A tryptophan on a helix of the addiction module toxin RelE, from Betaproteobacteria, is the most distinctive residue of the site studied here. Around it lie aromatic and aliphatic side chains, along with several lysines and arginines. The starting binder is a helical protein of 65 residues.

Target sequence: MPKRTAPSKAASTAAPPVAEARVFKTAWFARAARKRGITDPELCKAMKEVMEGKADPLGGGVWKKRLNDNMDRSIIAAKGEKNWIFMFLFMKKDRENIDKAEETHFKKLAGSYALLTPAAITALLKSSDFVEICHEEC

Starting binder: PDEEFLEAFFRENDSEEARELYRDFREVYEAMLRIARRNGDDEEDVEEAERFIYSLLRAILDSLQ

All structures and binding outcomes here are computed, not measured. Each variant is compared with the parent sequence, meaning the best design so far.

## Variant 1

Is binding to the target preserved in the E20W+G40F+I60M variant?

Prediction: No, it is reduced, and the parent sequence stays. Binder E20, in helix 2, and G40, in the following loop, have no steady target contact, while I60 in helix 3 rests against target S112 and L116. The variant cannot be placed reliably on the target, so the cause is uncertain.

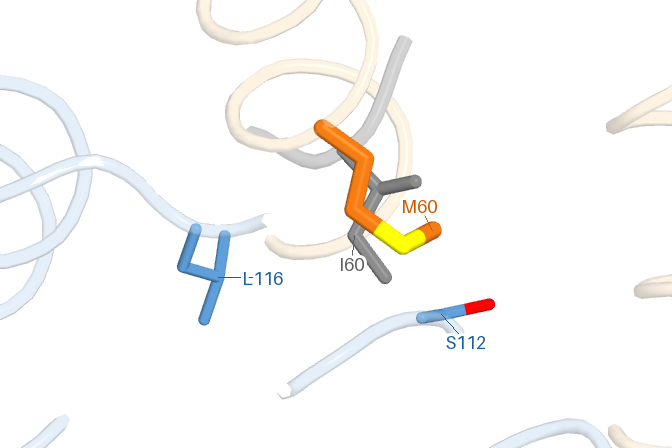
Binder change I60M beside target S112 and L116, with the old side chain gray, the new one orange and target residues blue. Here and below, any dashes link polar atoms that lie close in one sampled model; the text follows the consensus of the predictions, so the two can differ.

## Variant 2

Does the M32R+R34S+I35V variant weaken or strengthen the association with the target?

Prediction: It weakens it, and is dropped. In the parent's helix 2, M32 touches target W28 and F88, R34 forms a salt bridge with target E102, and I35 meets target F88 and F90. No trustworthy pose emerges for the variant. Putting a charge among aromatic rings, removing a salt bridge and shortening a hydrophobic side chain could each contribute.

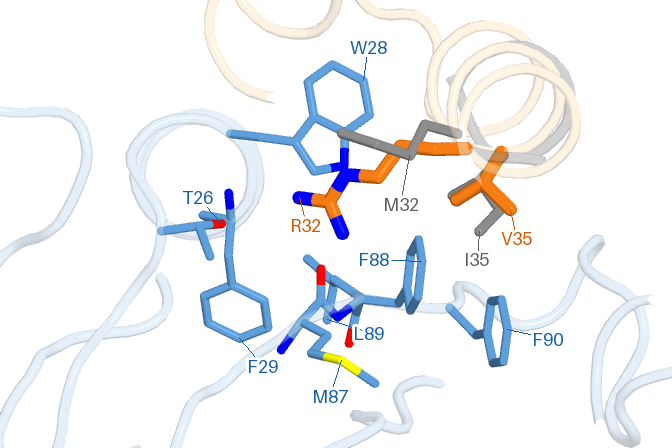
Binder changes I35V and M32R, laid onto the earlier pose, near target W28, F88 and F90.

## Variant 3

Is binding to the target diminished in the D42E variant?

Prediction: No, it is about the same. Binder loop residue D42 grazes target R31 and K35, and the longer glutamate grazes only K35. New contacts between the binder's far end and target L115, L116 and T117 bring no clear benefit, so D42 stays.

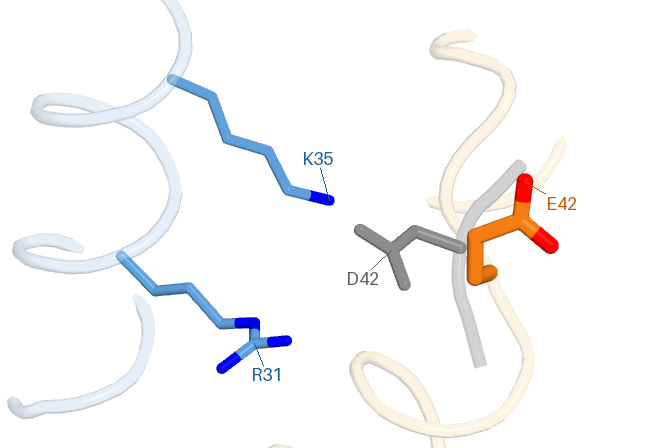
Binder change D42E near target R31 and K35.

## Variant 4

Is binding preserved in the I60L variant?

Prediction: Yes, essentially preserved. Leucine lies against target S112 and L116 just as isoleucine does, suggesting that this spot accepts either branching pattern. The parent sequence is retained.

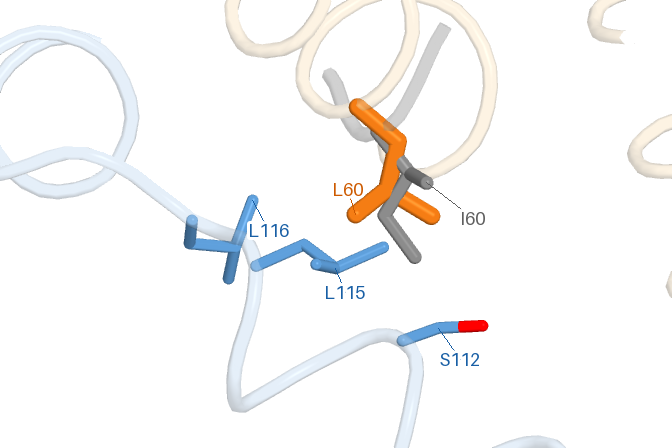
Binder change I60L with target S112, L115 and L116.

## Variant 5

Does the D41Y variant weaken or strengthen the association?

Prediction: It strengthens it, and becomes the parent sequence. Binder D41, in the loop between helices 2 and 3, has no steady partner. Tyrosine reaches target W28, A32, F88 and M91 and hydrogen-bonds to the backbone of target L89. Its ring and hydroxyl seem to suit a hydrophobic patch with an available backbone group. Neighboring contacts also shift: binder I35 trades target F90 for E102, and binder N39 loses its hydrogen bond to target R36.

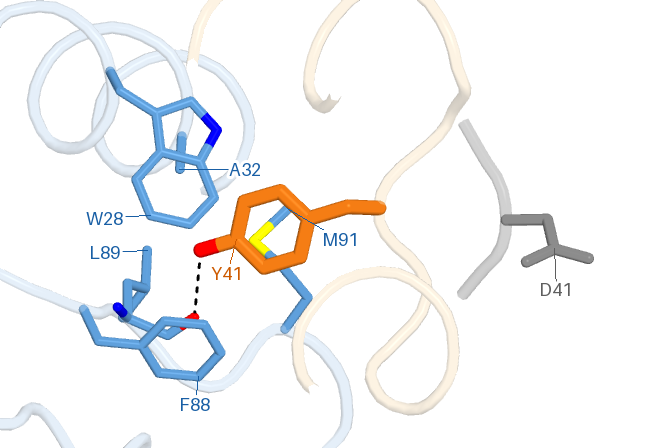
Binder change D41Y, with the old binder laid onto the new pose, among target W28, A32, F88, L89 and M91.

## Variant 6

Is binding diminished in the A31F+E48V+S63Q variant?

Prediction: No, it is enhanced, and all three changes carry forward. In helix 2, binder A31 touches only target H105, whereas phenylalanine also covers E102 and F106. In helix 3, valine keeps E48's contact with target R31 and adds W28. Glutamine keeps S63's hydrogen bond to target T117 and also bonds to the backbone of L115 and T117. Both added nonpolar contact and longer polar reach may help, but their shares cannot be separated.

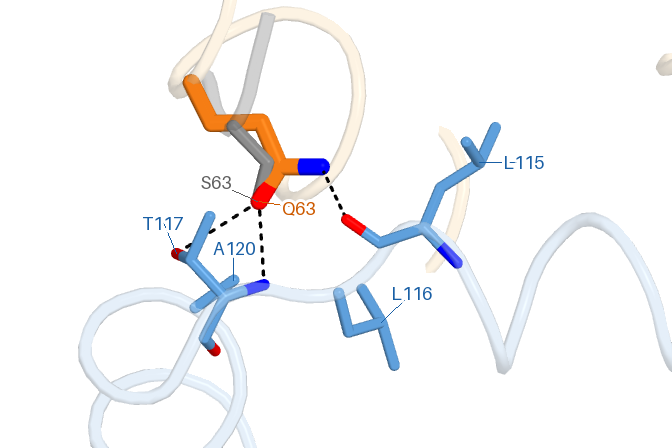
Binder change S63Q beside target L115, L116 and T117.

## Variant 7

Is binding preserved in the D45V+V48F+Q63I variant?

Prediction: No, it is greatly reduced, and the parent sequence stands. Binder D45, in helix 3, forms salt bridges with target R31 and K35. Valine cannot, though it touches R31 and its backbone bonds to target W28. Binder F48 finds the same partners as V48. Binder I63 contacts target L116 and T117 but loses the glutamine's hydrogen bonds. The lost polar pairings are a likely cause.

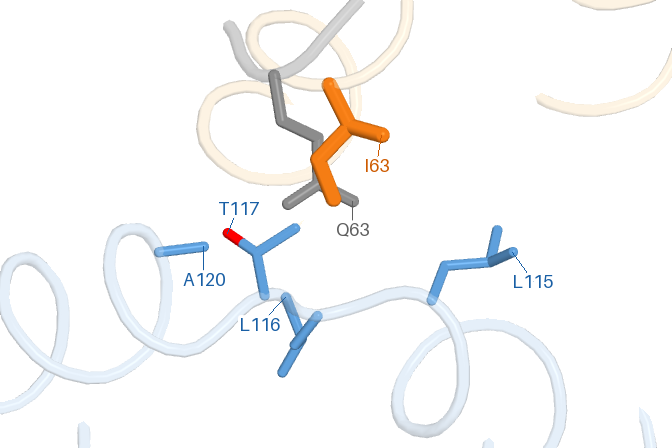
Binder change Q63I beside target L115, L116 and T117.

## Variant 8

Does the E27D+F52A variant weaken or strengthen the association?

Prediction: It does neither, and is not adopted. Aspartate maintains binder E27's salt bridge from helix 2 to target K108. Binder F52, in helix 3, sits against target T26, Y113, D129 and F130, whereas alanine only brushes W28. The contacts do not explain why this costs so little, but the ring appears dispensable.

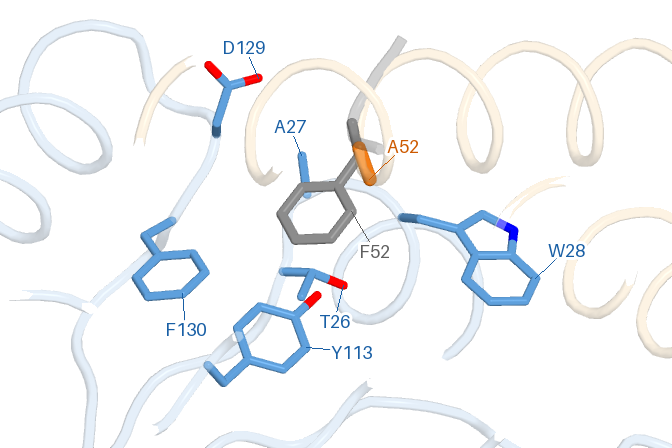
Binder change F52A with target T26, W28, Y113, D129 and F130.

## Variant 9

Is binding diminished in the L21H+R38K+A49R variant?

Prediction: Yes, sharply, so the parent sequence stays. In helix 2, binder L21 has no steady contact, and histidine scarcely reaches target L115. Binder R38 pairs with target E102, but lysine loses that salt bridge and lies near the like-charged target R95. In helix 3, arginine replaces the small A49 against target W28, and binder A36 loses touch with that ring. Charge repulsion and crowding are both plausible causes.

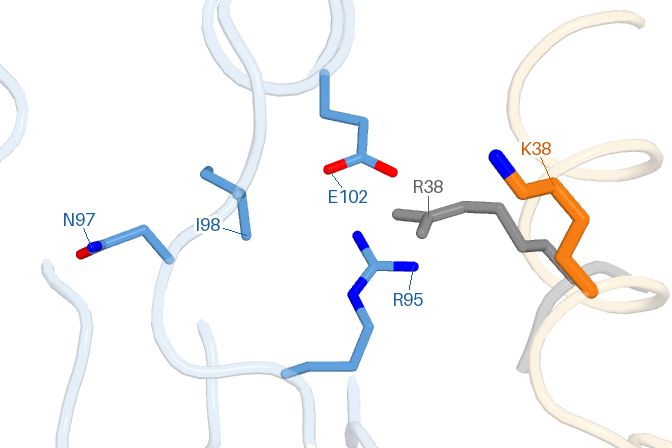
Binder change R38K near target R95 and E102.

## Variant 10

Is binding preserved in the N39S+F52Q+I60L variant?

Prediction: Preserved and improved, making this the parent sequence. Binder loop residue N39 touches target F88, while serine instead hydrogen-bonds to target R95. Binder Q52 gives up most of the phenylalanine's contacts but stays against target T26 and bonds to the backbone of A27. Binder I60 meets target S112, and leucine adds L115 and L116. Since I60L alone is predicted to be neutral in an earlier parent, the new hydrogen bonds may matter more.

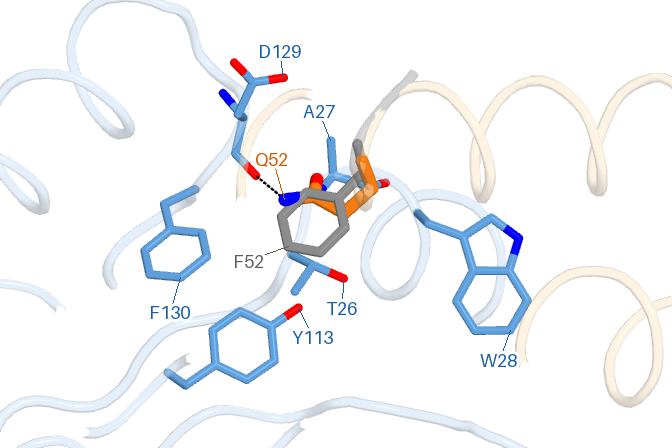
Binder change F52Q with target T26, A27, Y113, D129 and F130.

## Variant 11

Does the Y41V variant weaken or strengthen the association?

Prediction: It weakens it, so tyrosine stays. In this parent, binder Y41 lies against target W28, A32 and R36 and bonds to the backbone of L89. Valine holds no steady contact, and binder S39 also loses its bond to target R95. Like the original aspartate, valine is probably too short, so hydrophobicity alone seems insufficient.

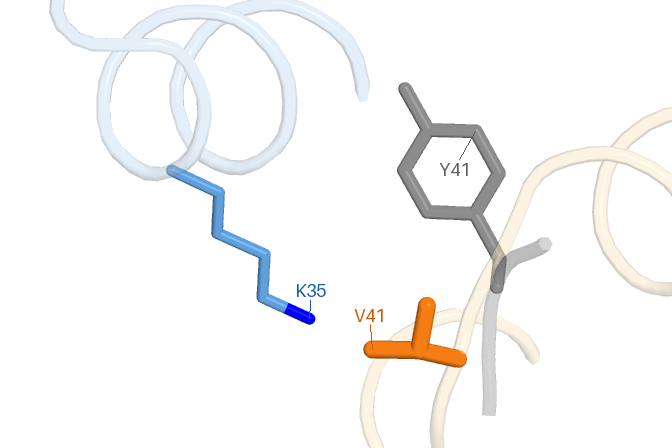
Binder change Y41V, with the old binder laid onto the new pose, near target K35.

## Variant 12

Is binding diminished in the A36I+A59V variant?

Prediction: No, it is enhanced, and both changes join the parent sequence. Binder A36, in helix 2, only skims target W28, while isoleucine settles against it. In helix 3, valine keeps A59's contact with target L124 and adds A120. Binder M32 leaves target W28, and binder Q52 gains hydrogen bonds to target T26 and the W28 backbone. The larger side chains probably fill space the alanines leave open, though neither is tested alone.

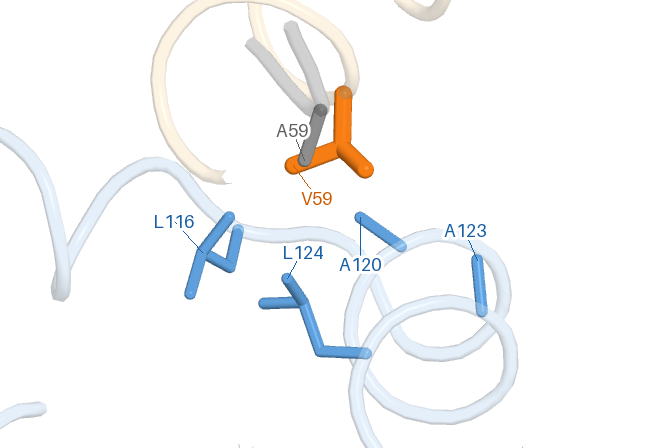
Binder change A59V among target L116, A120, A123 and L124.

## Variant 13

Is binding preserved in the V28I+L57A variant?

Prediction: Yes, essentially preserved, and the parent sequence is kept. Binder V28, in helix 2, touches target K108 and L109, and isoleucine's extra carbon finds no further partner. Binder position 57, in helix 3, has no steady target contact as leucine or alanine.

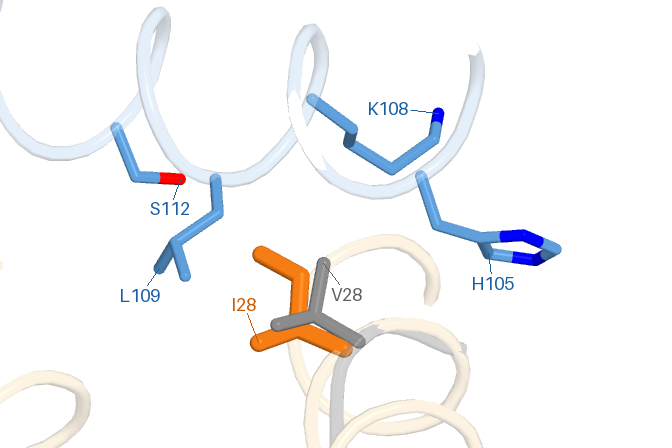
Binder change V28I with target H105, K108, L109 and S112.

## Variant 14

Does the S39P variant weaken or strengthen the association?

Prediction: It weakens it greatly, so serine stays. Proline loses binder S39's hydrogen bond to target R95 and only grazes target D94. Binder E27, V28 and M32 lose contacts with target H105, K108 and L109, respectively, though binder D42 gains a salt bridge with target R31. Proline's rigid backbone may distort the loop and shift helix 2.

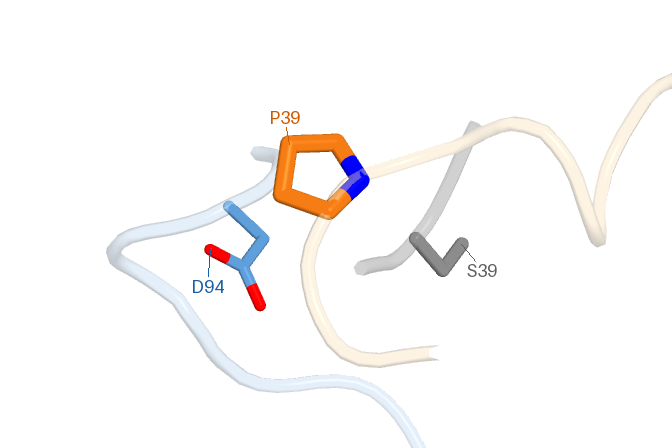
Binder change S39P, with the old binder laid onto the new pose, near target D94.

## Variant 15

Is binding diminished in the A8E+E20A variant?

Prediction: No, it is about the same, and neither change is kept. Binder positions 8, in helix 1, and 20, in helix 2, have no steady target contact before or after, which probably explains the tolerance.

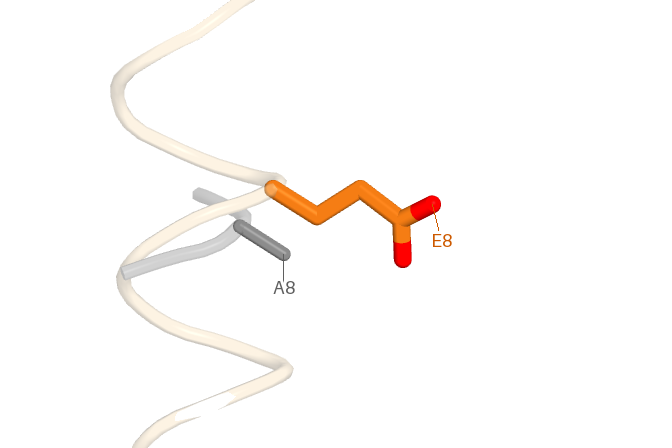
Binder change A8E, with no target residue close enough to draw.

## Variant 16

Is binding preserved in the I35M+L57A+Q65R variant?

Prediction: No, it is reduced, and the variant is dropped. Methionine retains binder I35's contacts with target F88, E102 and F106 but loses R95. Binder position 57 and terminal position 65 stay out of steady contact. Binder D24 loses its salt bridge to target K108, while binder R51 gains one to target D129. L57A also appears in a neutral variant, so suspicion leans toward I35M without settling on it.

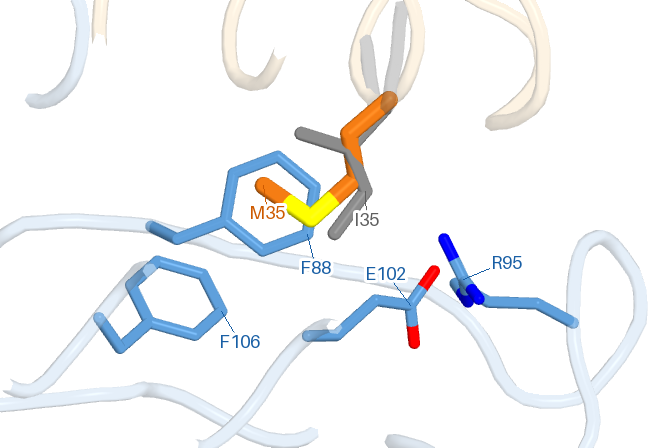
Binder change I35M among target F88, R95, E102 and F106.

## The final design

The best design is variant 12, carrying A31F+A36I+N39S+D41Y+E48V+F52Q+A59V+I60L+S63Q. It is predicted to bind far better than the start, with a confidently modelled interface.

Final binder: PDEEFLEAFFRENDSEEARELYRDFREVYEFMLRIIRRSGYDEEDVEVAERQIYSLLRVLLDQLQ

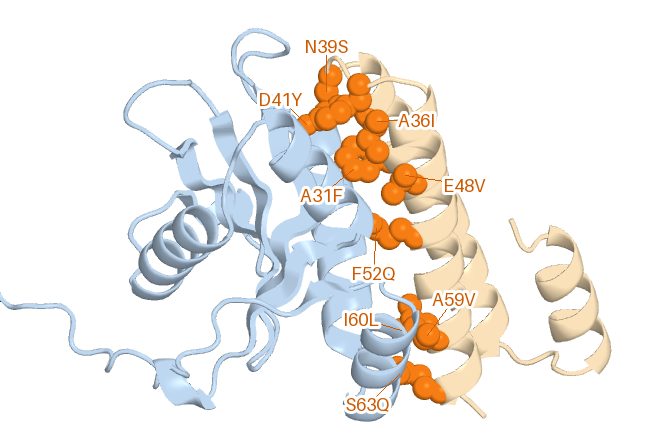
The final complex, with the target pale blue, the binder pale orange and side chains that differ from the start as orange spheres.

## What this target wants

The predictions favor surrounding target W28 with nonpolar side chains at binder positions 36, 48 and 49 and a tyrosine at 41 that also bonds to the target backbone. Y41 is the best-supported choice, being tested alone in both directions. They also favor binder F31 and I35 against target F106 and its neighbors, and aliphatic residues at binder 56, 59 and 60 along the target stretch from S112 to L124.

The favored polar partners are binder acids at 24 and 27 for target K108 and at 45 for target R31 and K35. Binder S39 serves target R95, while binder Q52 and Q63 reach the backbone near target A27 and T117.

The predictions disfavor proline at binder 39 and a short side chain at 41. Less certainly, because the changes come in groups, they argue against arginine at 32 or 49, lysine at 38, replacing I35, and exchanging the polar groups at 45 and 63 for hydrocarbon.